User: My target is ribosome-binding factor A from Allomeiothermus silvanus: MGRSKLHLESQIVRTLAEVLHDLEDPRVPPFVGVERVDVAPDLANAVVYVGLEPDSPAFAVLHHARRYIQDELAQRMRLRRIPRLKFVASEAAPAARRCRYSTNPGEKP

My starting nanobody is: EVQLVESGGGVVQPGGSLRLSCVASRITFGTAPMAWYRQTPGNQRDWLATIVDTEVIGYADSVKGRFTVSRDNAKNTVYLQMNSLRPEDTALYYCRDLTNDYWGQGTLVTVSS

Backbone model:
Amino acid sequence: MGRSKLHLESQIVRTLAEVLHDLEDPRVPPFVGVERVDVAPDLANAVVYVGLEPDSPAFAVLHHARRYIQDELAQRMRLRRIPRLKFVASEAAPAARRCRYSTNPGEKP
Amino acid sequence: EVQLVESGGGVVQPGGSLRLSCVASRITFGTAPMAWYRQTPGNQRDWLATIVDTEVIGYADSVKGRFTVSRDNAKNTVYLQMNSLRPEDTALYYCRDLTNDYWGQGTLVTVSS
């Protein structure tokens, strides 16, 4: 019973990773990953766990491009319904260890 | 020029609640990502929560389930509802505009018996 849902979620992960990679916005890091997708049973909504720091400005880009990303997903996967995507920071992302990127002028948070 | 002003801090007993506000004094936030942080003396600012438009991106594990971020774009205001407060939540709380990298001045929260 859960096998087809897990298969679908895995296929969405791979397809979204490709779509996000193809975005041409300097605020989106190259190689941004999709770590997990939780799809509702009726395929109306999906939560996308993205490998971005939780205070990354890239989330605004994803929010603004949501319709485009959804259309690309539907086209590439031939989905019966286009789920509404909600982008959230992955729990695996090291929010407390943001030392590779300084987001504060002159000082790390 | 955007100015961010935090308010709502104060002294509260453990288990208590406070609601912080962050008001922009100029142009609307639009859909700009906004975040809350806190800082104790001698330490780096710790990220707590991020919101884009009215959608929550995430919460730090230390506050998940106890704090709620929300946004009222008509008032150019972002809120942090803090419940079940603990002494370790004592800190100076900041809001931040993640697009323009503006910080507020902070509002002090003290949780003490």
């Amino acid at each position: 019973m859960g096998r087809s849902k897990l298969h679908l979620e895995s296929q969405i992960v791979r397809t979204l990773a490709e779509v996000l990679h193809d975005l041409e916005d300097p605020r989106v890091p190259p190689f941004v990953g999709v770590e997990r997708v939780d799809v509702a049973p009726d395929l109306a909504n999906a939560v996308v766990y993205v490998g971005l720091e939780p205070d990354s400005p890239a989330f605004a880009v994803l929010h603004h491009a949501r319709r485009y990303i959804q259309d690309e997903l539907a086209q590439r996967m031939r989905l019966r319904r286009i789920p509404r995507l909600k982008f959230v920071a992955s729990e695996a992302a090291p929010a407390a260890r943001r030392c590779r990127y300084s987001t504060n002028p002159g000082e790390k948070p | 020029e955007v100015q961010l002003v935090e308010s709502g801090g104060g002294v509260v007993q453990p288990g208590g609640s406070l609601r912080l506000s962050c008001v922009a004094s100029r142009i609307t936030f639009g859909t700009a990502p906004m975040a809350w942080y806190r800082q104790t003396p001698g330490n780096q600012r710790d990220w707590l929560a991020t919101i884009v438009d009215t959608e929550v991106i995430g919460y730090a594990d230390s506050v998940k389930g106890r704090f709620t971020v929300s946004r009222d774009n008509a008032k150019n205001t972002v809120y942090l509802q803090m419940n079940s407060l603990r002494p370790e939540d004592t800190a100076l709380y900041y809001c931040r505009d993640l697009t323009n990298d503006y910080w507020g001045q902070g509002t002090l929260v003290t949780v003490s018996s």

How does it sit on the target?

Reply: Numbering runs sequentially along each chain, with no antibody scheme. In the binder's CDR2, Val52 and Ile57 rest against target Phe59, and Glu55 pairs with target Arg66 and Arg84. Binder Tyr37, Trp47, Arg96 and Leu98 surround target Asp55, while CDR1 meets the nearby helix. All structures and outcomes here come from a prediction model, so real binding may differ.

User: What does Pro33Ala do in CDR1?

Reply: Pro33 lies against target Ala60. The edit is expected to help, and it enters the working design. Alanine only grazes Ala60, the pose shifts, and binder Thr31 loses its hydrogen bond to target His64. These contacts don't explain the gain.

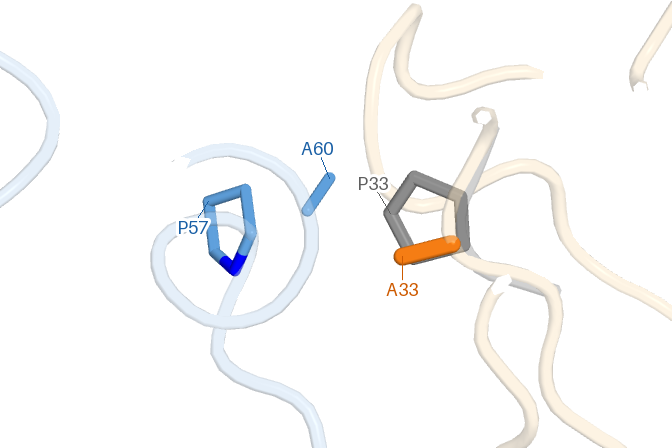
Pro33Ala beside target Pro57 and Ala60, with the old side chain gray, the new one orange and target residues blue. The close-ups each come from a single predicted structure, whose polar contacts are dashed; the discussion ignores those that don't recur across predictions.

User: And Leu98Asn, in CDR3?

Reply: Leu98 leans on target Asp55. Asparagine is expected to hurt badly. No reliable pose emerges, perhaps because this spot needs nonpolar packing.

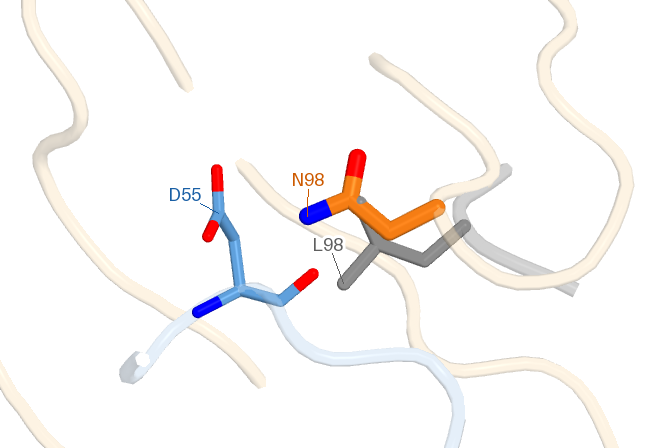
Leu98Asn laid onto the earlier pose, near target Asp55.

User: What about Ala33Ile?

Reply: Ala33 just brushes target Ala60. This is expected to hurt greatly, so alanine stays. The binder docks differently, with isoleucine against target Leu43, suggesting that the original site has little room here.

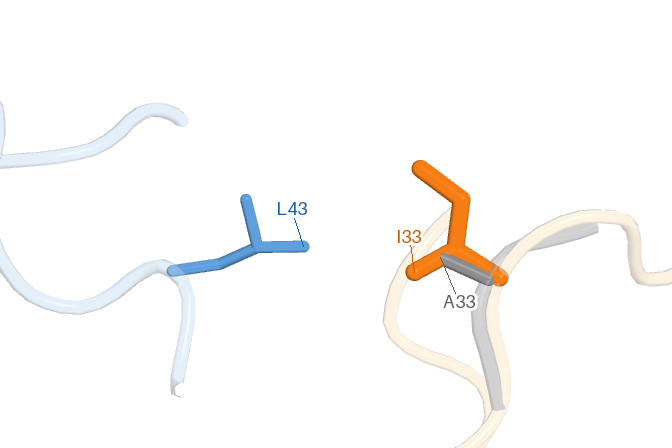
Ala33Ile near target Leu43, with the old binder laid onto the new pose.

User: How does Asp53Glu fare in CDR2?

Reply: Asp53 touches target His63 and hydrogen-bonds to it. Glutamate is expected to help and is carried forward. Both contacts persist, and the extra methylene may let the carboxylate reach the histidine more comfortably.

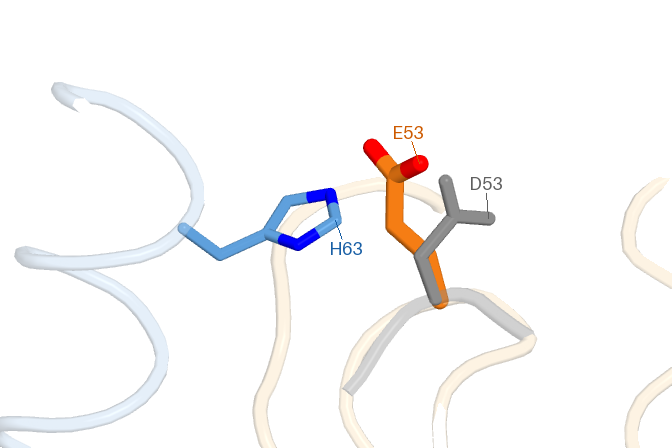
Asp53Glu beside target His63.

User: What happens with Leu98Ile?

Reply: Leucine contacts target Asp55. The swap is expected to make little difference, so the working design keeps Leu98. Isoleucine also reaches target Pro57. In a shifted pose, binder Glu55 hydrogen-bonds to target His63 and binder Arg96 regains a salt bridge to target Asp55. Added contacts need not mean a better design.

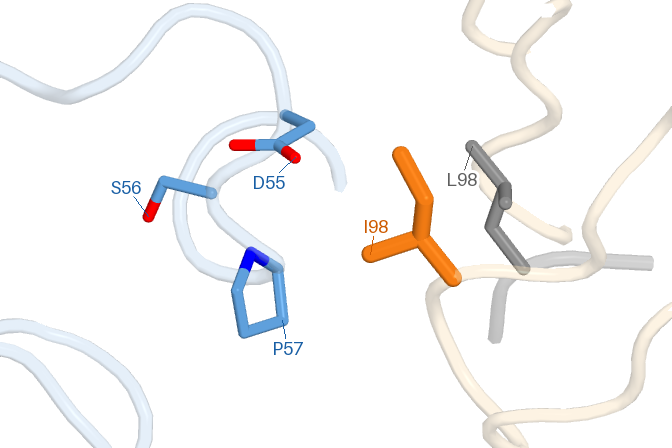
Leu98Ile with target Asp55, Ser56 and Pro57.

User: And Thr50Met, in CDR2?

Reply: Thr50 hydrogen-bonds to the backbone of target Pro54. Methionine is expected to hurt severely. The pose becomes uncertain, plausibly because the longer side chain needs more room and has no hydroxyl for that bond.

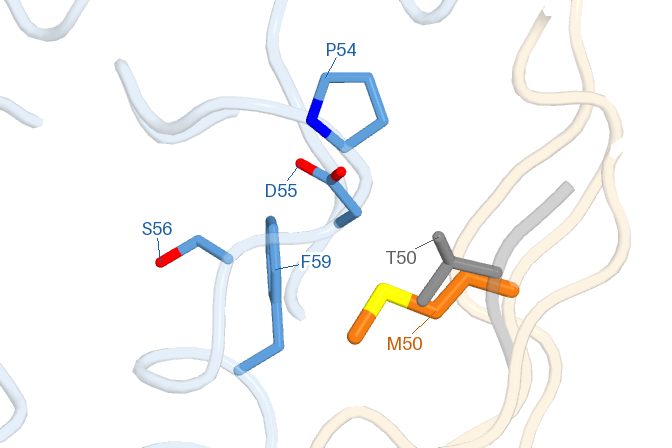
Thr50Met with target Pro54, Asp55, Ser56 and Phe59.

User: What about Val52Ile+Arg96His in one round?

Reply: Val52 nestles against target Phe59, Ala60 and His63, while Arg96 only skims target Asp55 in the working design. Together the edits are expected to hurt a great deal. There is no dependable pose. Crowding at 52 or lost charge at 96 could be responsible, but this round can't separate them.

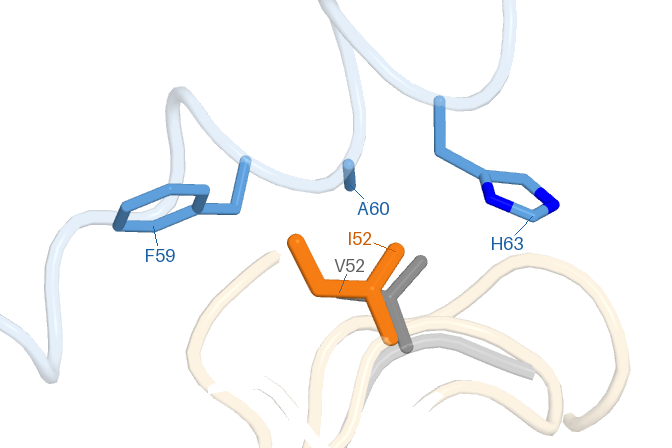
Val52Ile laid onto the earlier pose, with target Phe59, Ala60 and His63.

User: What does Ile57Thr do?

Reply: Ile57 fits against target Phe59, Val88 and Ala89, and shares a backbone hydrogen bond with Ala89. Threonine is expected to hurt sharply. The binder has no clear placement, probably because a smaller, polar side chain covers this hydrophobic patch poorly.

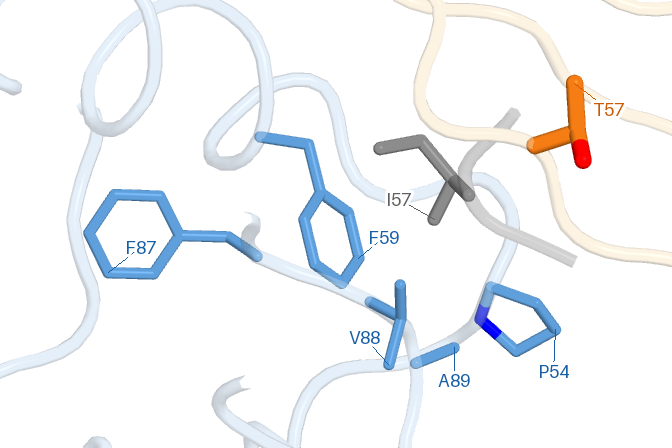
Ile57Thr laid onto the earlier pose, with target Pro54, Phe59, Phe87, Val88 and Ala89.

User: And Leu98Ile+Thr99Val?

Reply: Leu98 meets target Asp55, and Thr99 lightly touches target Pro57 and Ala60. The pair is expected to help, and both join the working design. Ile98 adds target Pro57, while Val99 grazes target Arg27, Pro57 and Ala60. The pose shifts, settling binder Phe29 against target Arg27, Ala60 and Val61, although binder Val52 leaves Ala60 and binder Glu53 loses its hydrogen bond. Since Leu98Ile alone changes little, valine seems to make the difference, at least beside Ile98, perhaps by favoring the new Phe29 packing.

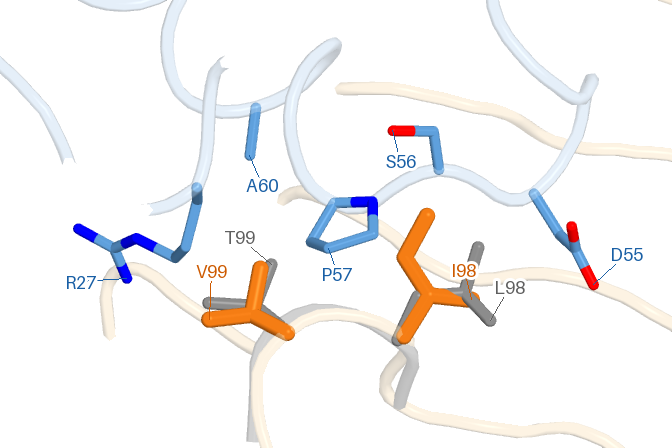
Leu98Ile+Thr99Val with target Arg27, Asp55, Ser56, Pro57 and Ala60.

User: How about Arg96Asn?

Reply: Arg96 now forms a salt bridge with target Asp55. Replacing it is expected to hurt badly. Asparagine makes no consistent target contact, and is presumably too short, as well as uncharged, to partner the aspartate.

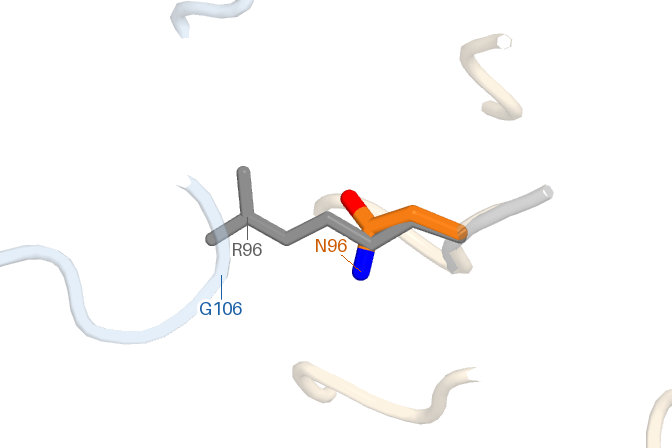
Arg96Asn with target Gly106, the old binder laid onto the new pose.

User: What comes of Glu55Leu+Val99Thr?

Reply: Binder Glu55 makes salt bridges to target Arg66 and Arg84, and Val99 brushes target Arg27, Pro57 and Ala60. This round is expected to hurt heavily. Leu55 lies against target Lys86 instead, and Thr99 grazes only Ala60. The shifted pose restores some contacts with the target helix but pulls binder Phe29 off Arg27, Ala60 and Val61. Both the missing bridges and that lost packing may contribute.

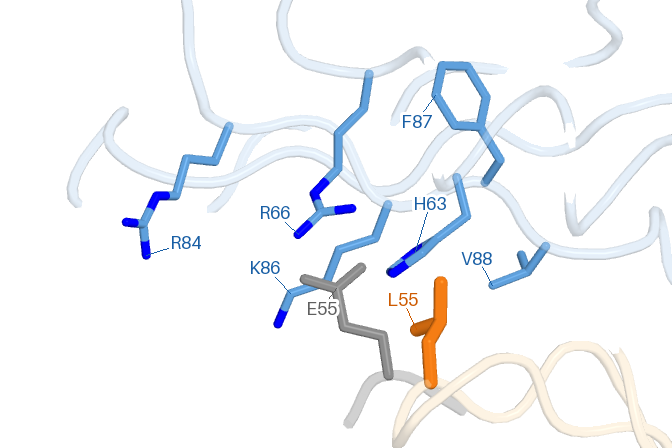
Glu55Leu with target His63, Arg66, Arg84, Lys86, Phe87 and Val88.

User: And Val52Trp?

Reply: Val52 sits against target Phe59 and His63. Tryptophan is expected to hurt greatly. No trustworthy pose remains, likely because its rings are too bulky to fit against the helix.

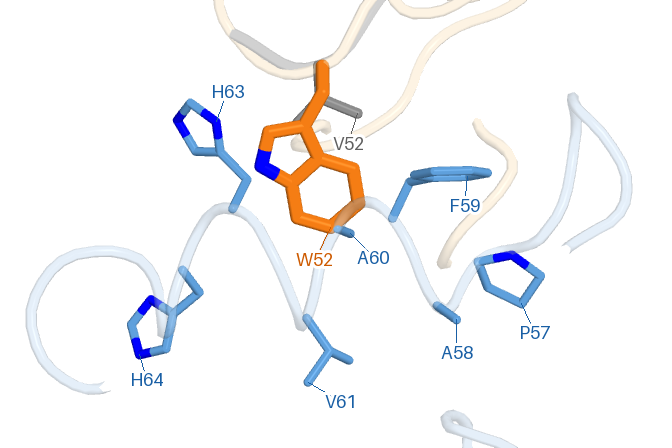
Val52Trp laid onto the earlier pose, by target helix residues including Phe59, Ala60 and His63.

User: What does Glu55Gly do?

Reply: Binder Glu55 pairs with target Arg66 and Arg84. The edit is expected to hurt severely, and it leaves the docking unresolved. Glycine adds flexibility, but the loss of negative charge, shared with the leucine variant, is the simpler explanation.

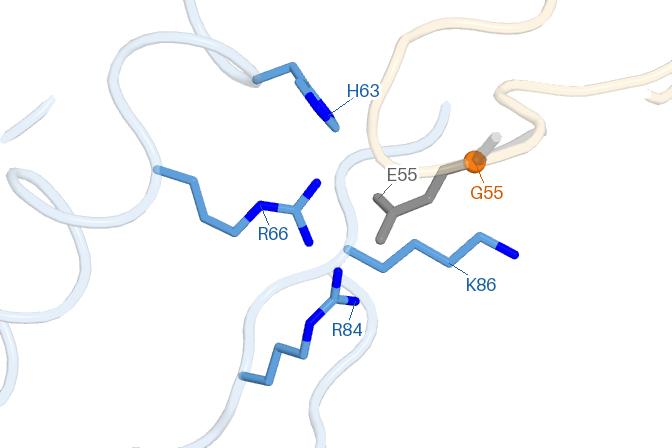
Glu55Gly laid onto the earlier pose, with target His63, Arg66, Arg84 and Lys86.

User: How does Glu53Ser fare?

Reply: Glu53 rests on target His63. Serine is expected to hurt, so glutamate stays. Serine still touches His63 in a shifted pose. With aspartate also trailing glutamate, reach may matter here.

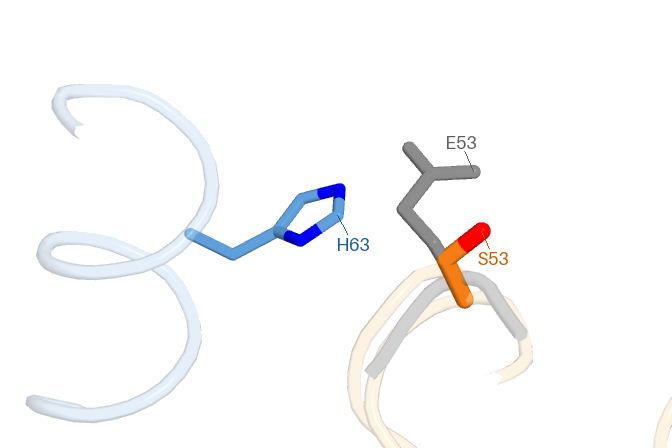
Glu53Ser beside target His63.

User: What about Val56Trp, in CDR2?

Reply: Val56 has only glancing contact with target Lys86, Phe87 and Val88. This edit is expected to hurt a lot. No convincing pose appears. The large ring may disrupt the neighboring backbone pairing of binder Ile57 with the target strand.

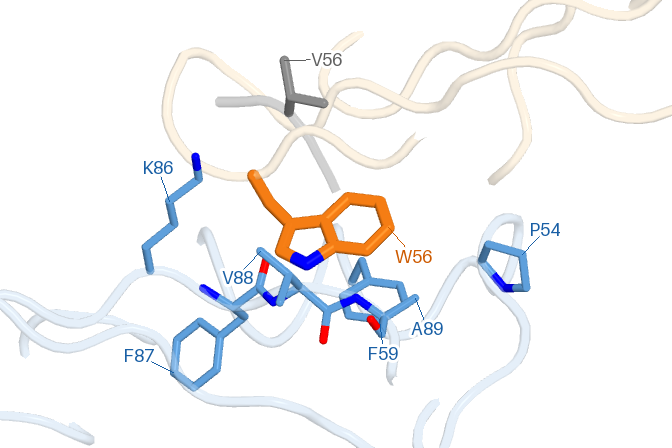
Val56Trp laid onto the earlier pose, with target Pro54, Phe59 and Lys86 through Ala89.

User: And Val99Phe?

Reply: Val99 skims target Arg27, Pro57 and Ala60. Phenylalanine is expected to hurt badly. The binder adopts another pose, where Phe99 meets target Leu8, Leu43, Leu79 and Pro83 and forms backbone hydrogen bonds with target Arg80 and Arg81. The ring may be too large for the original site.

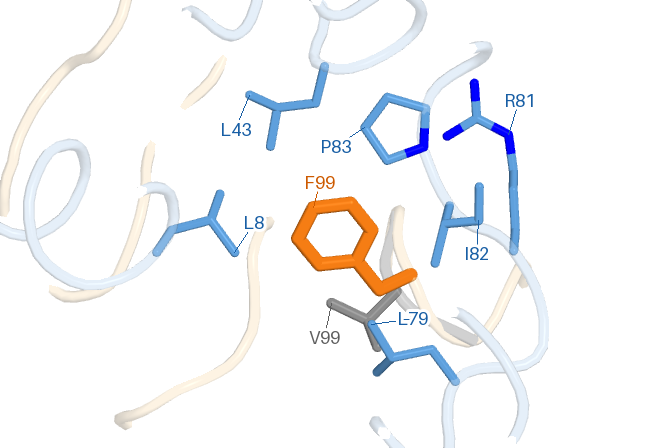
Val99Phe with target Leu8, Leu43, Leu79 and Arg81 through Pro83, the old binder laid onto the new pose.

User: Which design comes out best overall?

Reply: The working design with Pro33Ala+Asp53Glu+Leu98Ile+Thr99Val is predicted to be far better than the start, with a confidently modelled interface. Its sequence is: EVQLVESGGGVVQPGGSLRLSCVASRITFGTAAMAWYRQTPGNQRDWLATIVETEVIGYADSVKGRFTVSRDNAKNTVYLQMNSLRPEDTALYYCRDIVNDYWGQGTLVTVSS

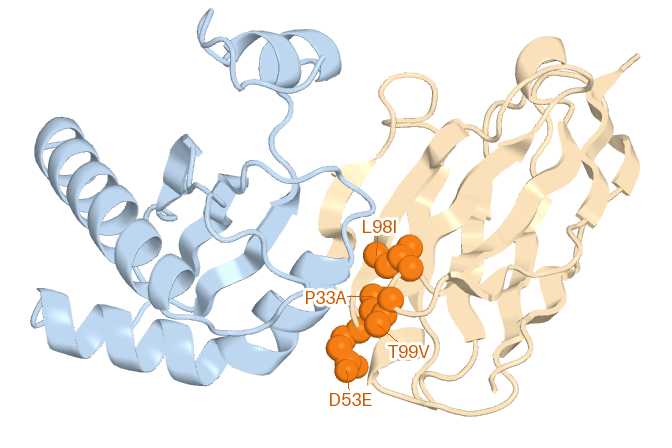
The final complex, with the target pale blue, the binder pale orange and side chains that differ from the start as orange spheres.

User: So what does this target want from a binder?

Reply: The predictions favor compact hydrophobic side chains flanked by matched charges. Binder Val52 and Ile57 cover target Phe59, with Ile57 also pairing with the backbone of target Ala89. Binder Glu55 supplies an acid for target Arg66 and Arg84, and binder Arg96 a long, positive partner for target Asp55. Binder Thr50 offers a small hydrogen-bonding group to target Pro54, and binder Glu53 reaches target His63.

Along the helix, they favor a small Ala33 and nonpolar Ile98 with Val99 in the binder, accompanied by Phe29 packing. Framework Tyr37 and Trp47 also contact target Asp55, and framework Lys64 pairs with target Glu91, though no edit tests these three or Phe29.

The predictions argue against extra bulk at binder positions 33, 50, 52, 56 and 99, even where contact is light. They also disfavor polar replacements at 57 and 98, a shorter side chain at 53, and removing the charge at 55 or 96.